The target is a bacterial transcriptional regulator of the MarR family, a group of DNA-binding proteins. The site considered here is mostly helical, mixing greasy side chains with polar and charged ones.

Target sequence: MDKPPTSAPSAVPRPGEGKRGTEGYIAYLLRQAAAAARLATERALADLGATPPQFMVLTMLEAYPGASGAEVARLAQLTPQTVNLIIRNLERAGAVAKTAHPGHGRVLQLRVTESGRALLAACKERAGSVNQRLSAGLSPAEEAMVRAWLVRVAVELQ

Starting binder, 66 residues: SDAEEFAELIERALDQAKNPEERERVFNQYKEDFMWFLLFQSIDDSDEDIRARPEVFARVKEKYGL

Modelled complex:
Amino acid sequence: MDKPPTSAPSAVPRPGEGKRGTEGYIAYLLRQAAAAARLATERALADLGATPPQFMVLTMLEAYPGASGAEVARLAQLTPQTVNLIIRNLERAGAVAKTAHPGHGRVLQLRVTESGRALLAACKERAGSVNQRLSAGLSPAEEAMVRAWLVRVAVELQ
Amino acid sequence: SDAEEFAELIERALDQAKNPEERERVFNQYKEDFMWFLLFQSIDDSDEDIRARPEVFARVKEKYGL
Repeated sequence: MDKPPTSAPSAVPRPGEGKRGTEGYIAYLLRQAAAAARLATERALADLGATPPQFMVLTMLEAYPGASGAEVARLAQLTPQTVNLIIRNLERAGAVAKTAHPGHGRVLQLRVTESGRALLAACKERAGSVNQRLSAGLSPAEEAMVRAWLVRVAVELQ
Repeated sequence: SDAEEFAELIERALDQAKNPEERERVFNQYKEDFMWFLLFQSIDDSDEDIRARPEVFARVKEKYGL
């Protein structure tokens, strides 16, 4: 061979190769990119010891101070069992505290602690950083075009 | 608002469903997307905007009997 071989396709190409690269179907490329963005976000939160549901619960509790676990479950579209587990883990970590509800002796009010607000701020920064990396290397015009195309596809294919 | 735009996307898909079973499948496909919508749209938004988003989603569920 007189020149270096190009990267040969395998039975399962790597991202950016063959049908998983710019020659692939747009529908698959969208799915691949969405999965990569999701995983990057999950990993960024995991570096803080957090999960997306924990981030969402903290967000709801900060926006709805004094909410009960049942109220959080309704707001976040999570089961009460899932929310109870999340709250227990956040409480163990010192991010959330329980207090007795005035007027409802069996209902506990939840609040975000100072430590929980610090965790929430870190989660927002990390998710924001992942989002900024998605547009990295794009000019403002290229980013505008990508944004417009993504929105058009999401709206018009319905 | 962003939440209303997301709700319109879901509602257009639900309106195009052929029967109640398809409507439920379409709604379930958007459920996970709702969590990611809340996470990313809460990064820079005010508490008031954050509070509006779950209420919009709940209206869609009720409107379609889901």

All structures and binding effects here were computed, and none has been checked by experiment. Each step edited the binder and was compared with the reference, the best design up to then.

## Step 1: Asp47

Aspartate 47, in helix 3, was changed to serine. The starting binder had no reliable placement on the target, so its contacts were unknown. Predicted binding stayed about level, the placement remained uncertain, and the edit was dropped.

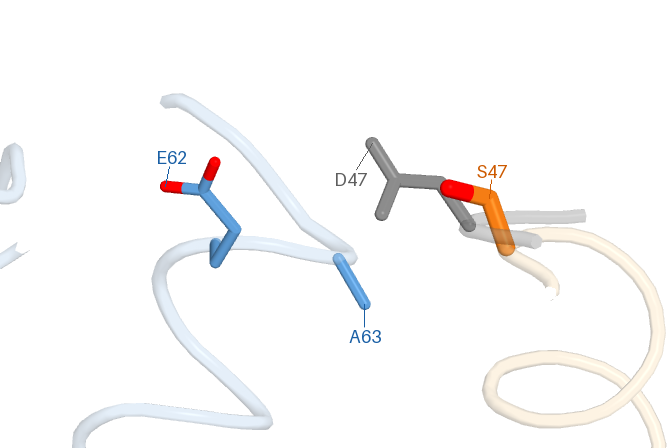
Aspartate 47 to serine near target Glu62 and Ala63, with the old side chain gray, the new one orange and the target blue. Each close-up shows one of several predicted models, with close polar atoms joined by dashes; the discussion ignores those that don't recur across predictions.

## Step 2: Ser42

Serine 42, in helix 2 and also without known partners, became asparagine. This scored below the reference. With the position still unresolved, no contacts could explain why.

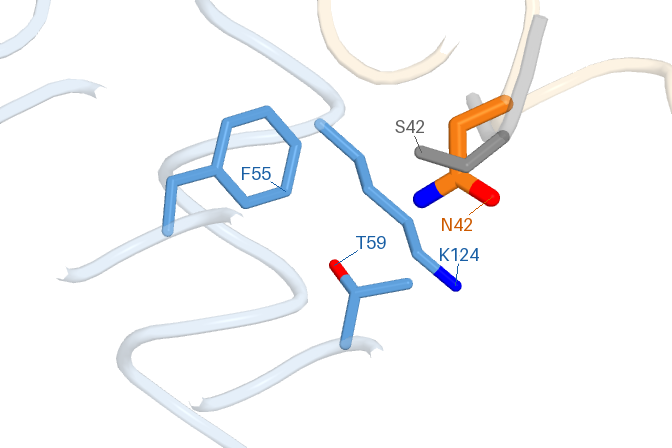
Serine 42 to asparagine near target Phe55, Thr59 and Lys124.

## Step 3: Leu38

Leucine 38, another helix 2 residue with no established contacts, became phenylalanine. The design was predicted to bind better and became the reference. It now docked convincingly, with Phe38 against target Met56, Thr59 and Met60. Flexible methionines fit well around aromatic rings, which probably anchored the binder.

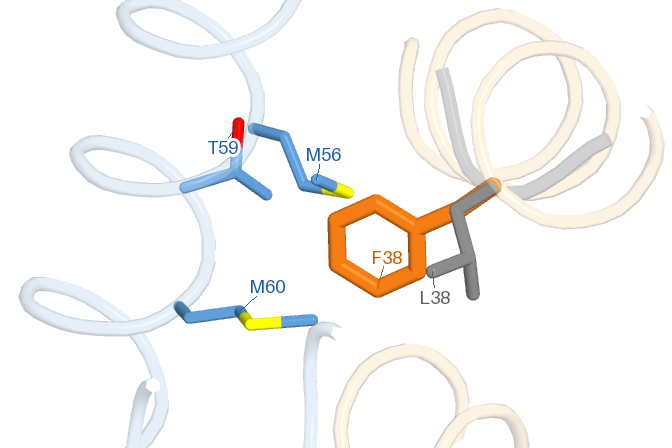
Leucine 38 to phenylalanine, with target Met56, Thr59 and Met60.

## Step 4: Met35

Methionine 35, resting in helix 2 against target Pro52, Pro53 and Met56, became lysine. The modelled interaction got much weaker, and the binder lost its defined placement. Burying a charge on that nonpolar patch was probably too costly.

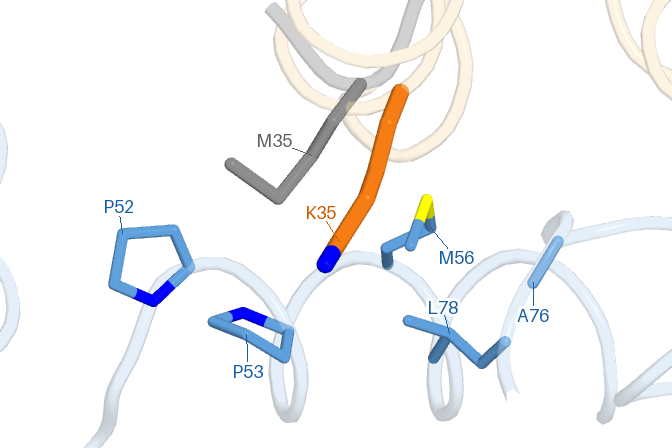
Methionine 35 to lysine, overlaid on the earlier pose, with target Pro52, Pro53, Met56, Ala76 and Leu78.

## Step 5: Leu39

Leucine 39, in helix 2, touched target Pro52, Phe55 and Met56 and was changed to isoleucine. The edit was expected to enhance affinity and was kept. Ile39 retained Phe55 and Met56 but left Pro52, so any advantage presumably lay in its shape.

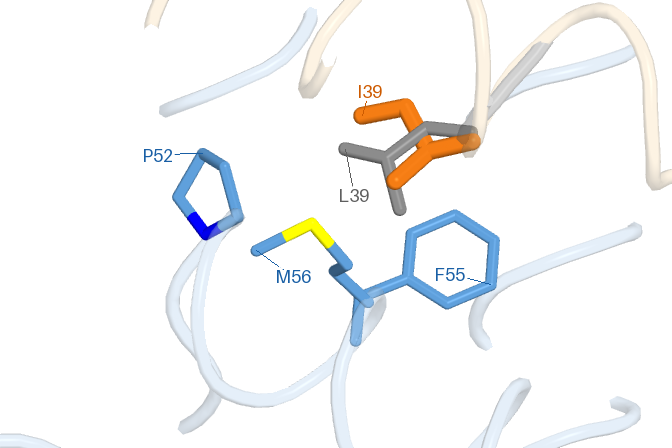
Leucine 39 to isoleucine, with target Pro52, Phe55 and Met56.

## Step 6: Lys31

Lysine 31, which grazed target Gln77 from helix 2, became tyrosine. The variant scored far below the reference. The ring reached target Ala76, Gln77 and Leu78, but more contact evidently need not mean a better fit.

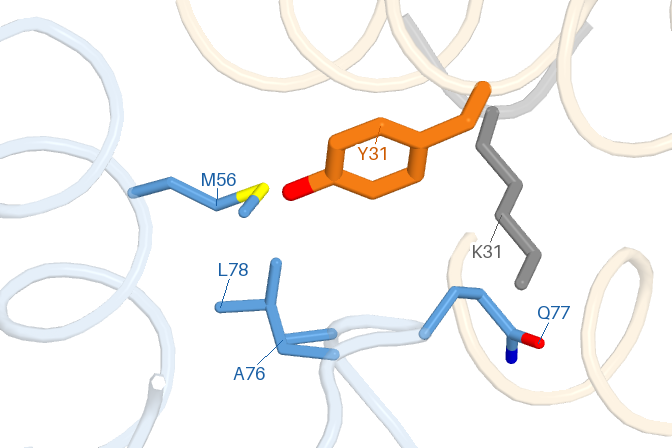
Lysine 31 to tyrosine, with target Met56, Ala76, Gln77 and Leu78.

## Step 7: Phe38

Phenylalanine 38, lying on target Met56, Thr59 and Met60, became isoleucine. Predicted affinity fell sharply. Ile38 had the same neighbors but likely covered them less fully, and binder Asp47 lost touch with target Ala63.

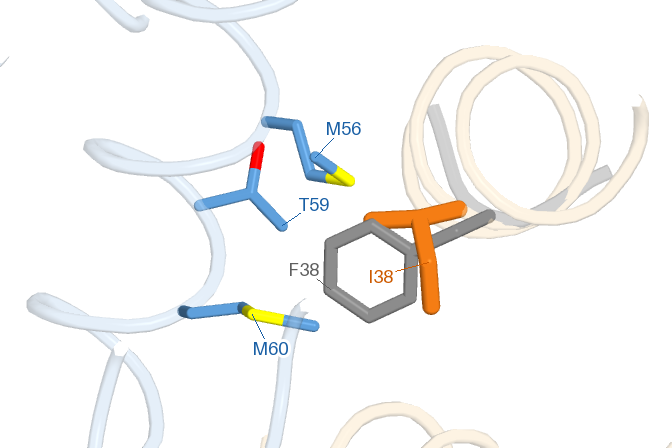
Phenylalanine 38 to isoleucine, with target Met56, Thr59 and Met60.

## Step 8: Ile39 and Glu55

Isoleucine 39, against target Phe55 and Met56, became phenylalanine, while glutamate 55, salt-bridged from helix 3 to target Arg74, became tryptophan. By the model, this design was far less likely to bind. Phe39 added target Thr41, Leu45, Pro52 and Ala127, but binder Met35 lost its patch and Trp55 found no stable partner. Crowding at 39 is plausible, though either edit could be responsible.

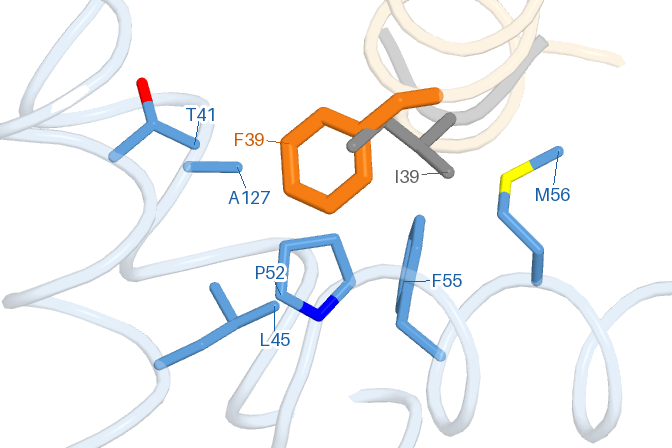
Isoleucine 39 to phenylalanine, with target Thr41, Leu45, Pro52, Phe55, Met56 and Ala127.

## Step 9: Glu55

Glutamate 55, paired with target Arg74, was next changed to histidine alone. The design was predicted to bind worse. His55 hydrogen-bonded to target Tyr64 instead, and binder Asp47 left target Ala63. The negative charge may suit this arginine's surroundings better.

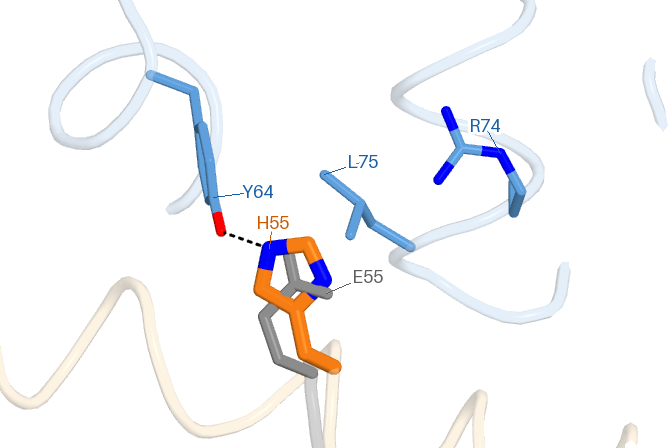
Glutamate 55 to histidine, with target Tyr64, Arg74 and Leu75.

## Step 10: Phe57

Phenylalanine 57, in helix 3 against target Gln77, became tyrosine. The modelled interaction weakened greatly. The ring still met Gln77, so the contacts leave the cost of the added hydroxyl unexplained.

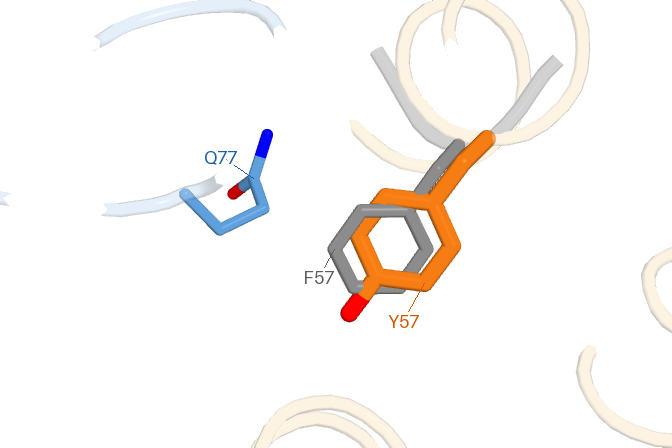
Phenylalanine 57 to tyrosine, with target Gln77.

## Step 11: Phe38 and Ala58

Phenylalanine 38, on the target's methionine patch, became valine, and alanine 58, skimming target Arg74 and Gln77 from helix 3, became glutamate. The pair was expected to reduce affinity greatly. Glu58 hydrogen-bonded to target Gln77, while Val38 fell short of target Thr59. Losing the ring would fit step 7, but the edits were not separated.

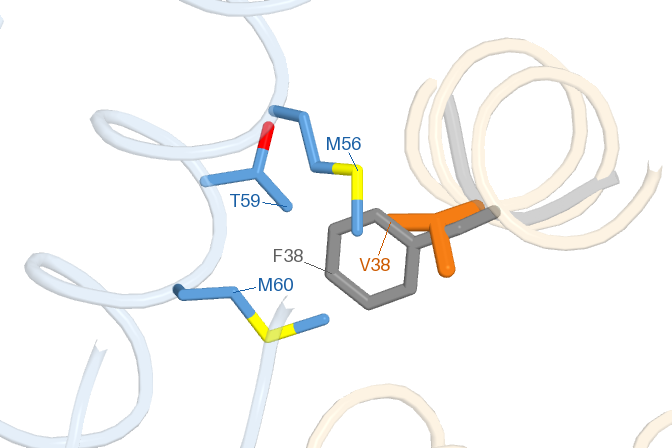
Phenylalanine 38 to valine, with target Met56, Thr59 and Met60.

## Step 12: Phe40

Phenylalanine 40, in helix 2 against target Thr41, Ala127 and Asn131, became glutamate. This scored below the reference. Glu40 only brushed Thr41, and the salt bridge from binder Glu55 disappeared. A new one, from binder Asp33 to target Arg38, apparently could not replace the ring's packing.

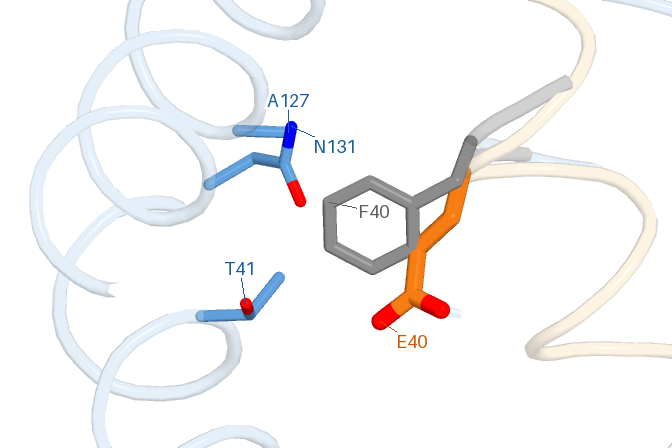
Phenylalanine 40 to glutamate, with target Thr41, Ala127 and Asn131.

## Step 13: Arg51

Arginine 51, in helix 3, became threonine. It had lain along target Ala63 and Tyr64, hydrogen-bonding to the backbone of Ala63 and, through its own backbone, to Tyr64. The design was predicted to bind far worse. Thr51, probably too short, made neither bond and hardly reached either residue.

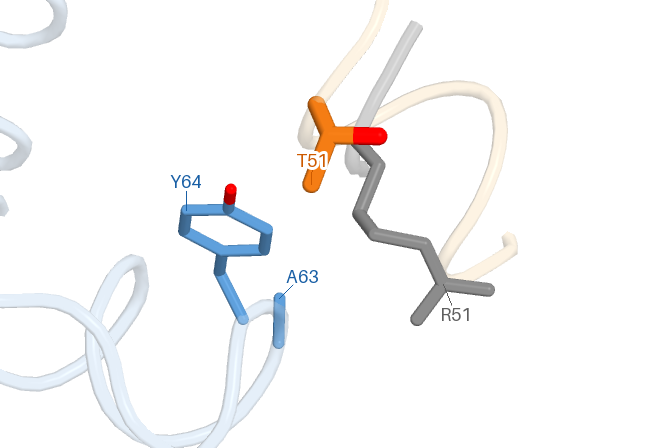
Arginine 51 to threonine, with target Ala63 and Tyr64.

## Step 14: Ala58

Alanine 58, in faint contact with target Arg74 and Gln77, became leucine. The modelled interaction got stronger, making this the reference. Leu58 settled against target Arg74 and Leu75, and binder Lys61 reached target Gln77. Filling that space seemingly outweighed the loss of binder Glu55's salt bridge.

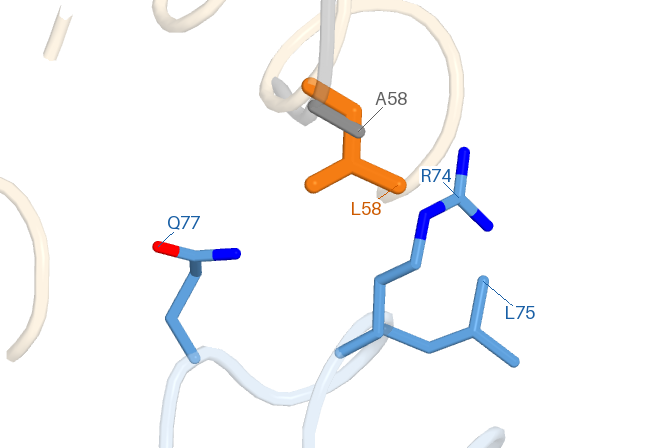
Alanine 58 to leucine, with target Arg74, Leu75 and Gln77.

## Step 15: Phe38 and Phe40

Phenylalanine 38, on the methionine patch, became isoleucine, and phenylalanine 40, on target Thr41, Ala127 and Asn131, became threonine. The result scored far below the reference. Ile38 missed target Thr59, and Thr40 had no lasting partner. Isoleucine alone had been costly in step 7, so threonine's share is unclear.

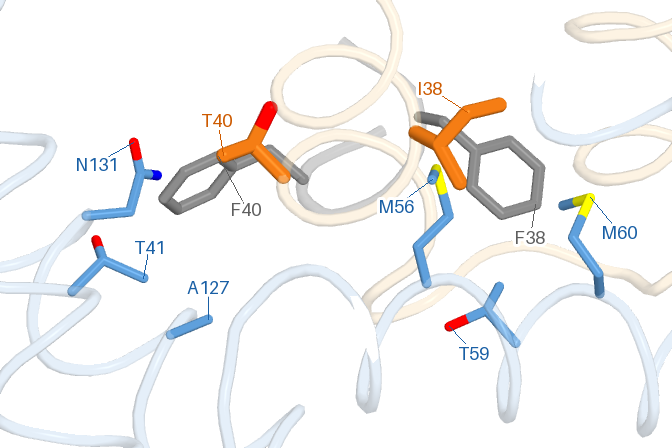
Phenylalanine 38 to isoleucine and phenylalanine 40 to threonine, with target Thr41, Met56, Thr59, Met60, Ala127 and Asn131.

## Step 16: Leu9 and Ala13

In helix 1, leucine 9, against target Val155, became phenylalanine, and alanine 13, just reaching target Gln158, became lysine. Predicted affinity dropped. Both new residues made only glancing contact, and binder Arg12 and Gln16 lost hydrogen bonds to the target's backbone. The added bulk may have nudged the helix away.

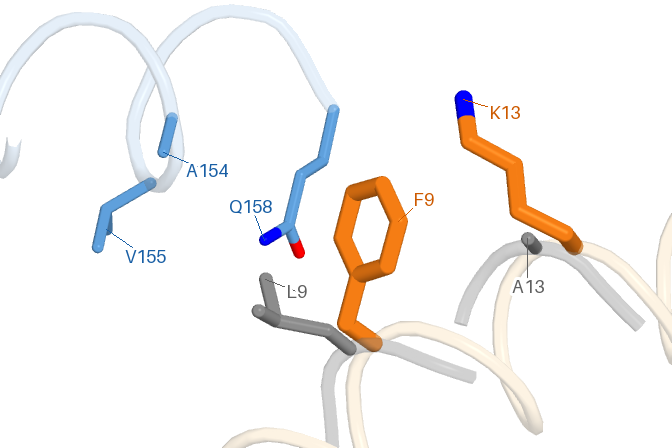
Leucine 9 to phenylalanine and alanine 13 to lysine, with target Ala154, Val155 and Gln158.

## Step 17: Glu8 and Gln16

Also in helix 1, glutamate 8, with no consistent target partner, became serine, and glutamine 16, hydrogen-bonded to the backbone of target Gln158, became asparagine. By the model, the design was more likely to bind, and both edits were kept. Asn16 preserved the bond, Ser8 stayed unengaged, and binder Leu58 gained target Gln77. Neither edit can be credited alone.

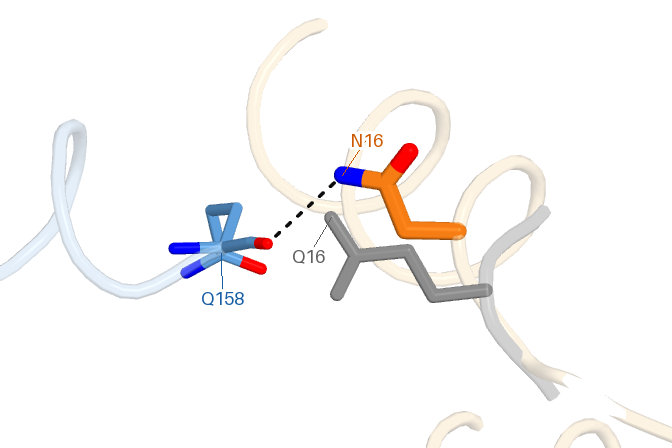
Glutamine 16 to asparagine, with target Gln158.

## Step 18: Pro54

Proline 54, nestled in helix 3 among target Met60, Tyr64 and Leu75, became valine. This was expected to reduce affinity greatly. Val54 kept only Leu75, while binder Glu55 lost its hydrogen bond to target Tyr64 and binder Leu58 left target Arg74. Proline's compact ring probably both fitted the hollow and shaped the local backbone.

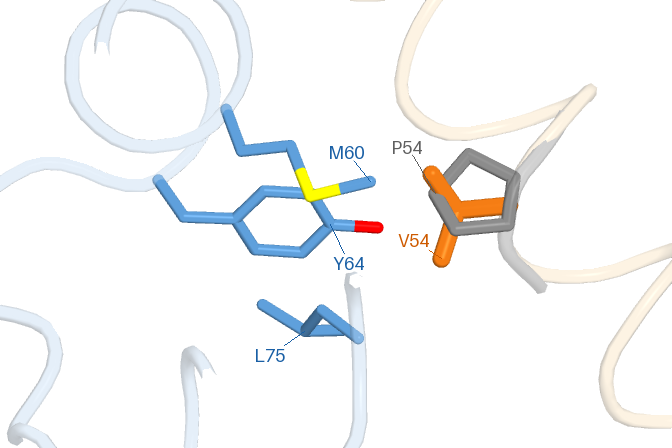
Proline 54 to valine, with target Met60, Tyr64 and Leu75.

## What this target wants

The best design came from step 17, carrying Ser8, Asn16, Phe38, Ile39 and Leu58. It was predicted to bind far better than the start, with a confidently modelled interface.

Final binder: SDAEEFASLIERALDNAKNPEERERVFNQYKEDFMWFFIFQSIDDSDEDIRARPEVFLRVKEKYGL

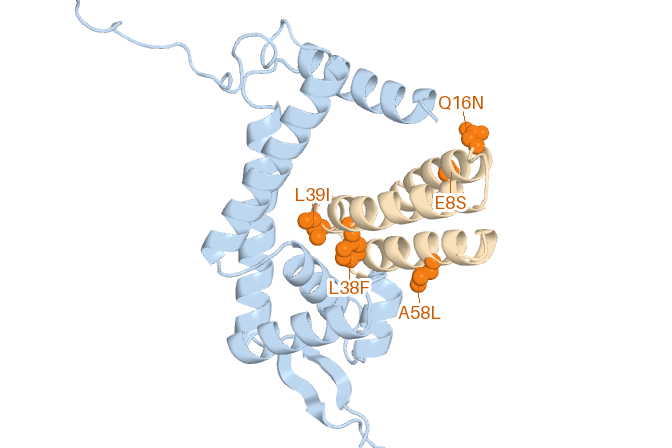
The final complex, with the target pale blue, the binder pale orange and the changed side chains as orange spheres.

The predictions favored a nonpolar core on binder helix 2: Met35 on the target's prolines, aromatic Phe38 on its methionines, medium-sized Ile39 against its Phe55, and Phe40 over its Thr41, Ala127 and Asn131.

On binder helix 3, they favored long, hydrogen-bonding Arg51, compact Pro54, acidic Glu55, hydroxyl-free Phe57 and greasy Leu58, together covering the target from Met60 to Gln77. At the edge, binder Asn16 offered an amide to the backbone of target Gln158.

The models argued against charge at binder positions 35 and 40, smaller side chains at 38 and 51, tyrosine at 31 and, less certainly, extra bulk at 39 or at 9 and 13.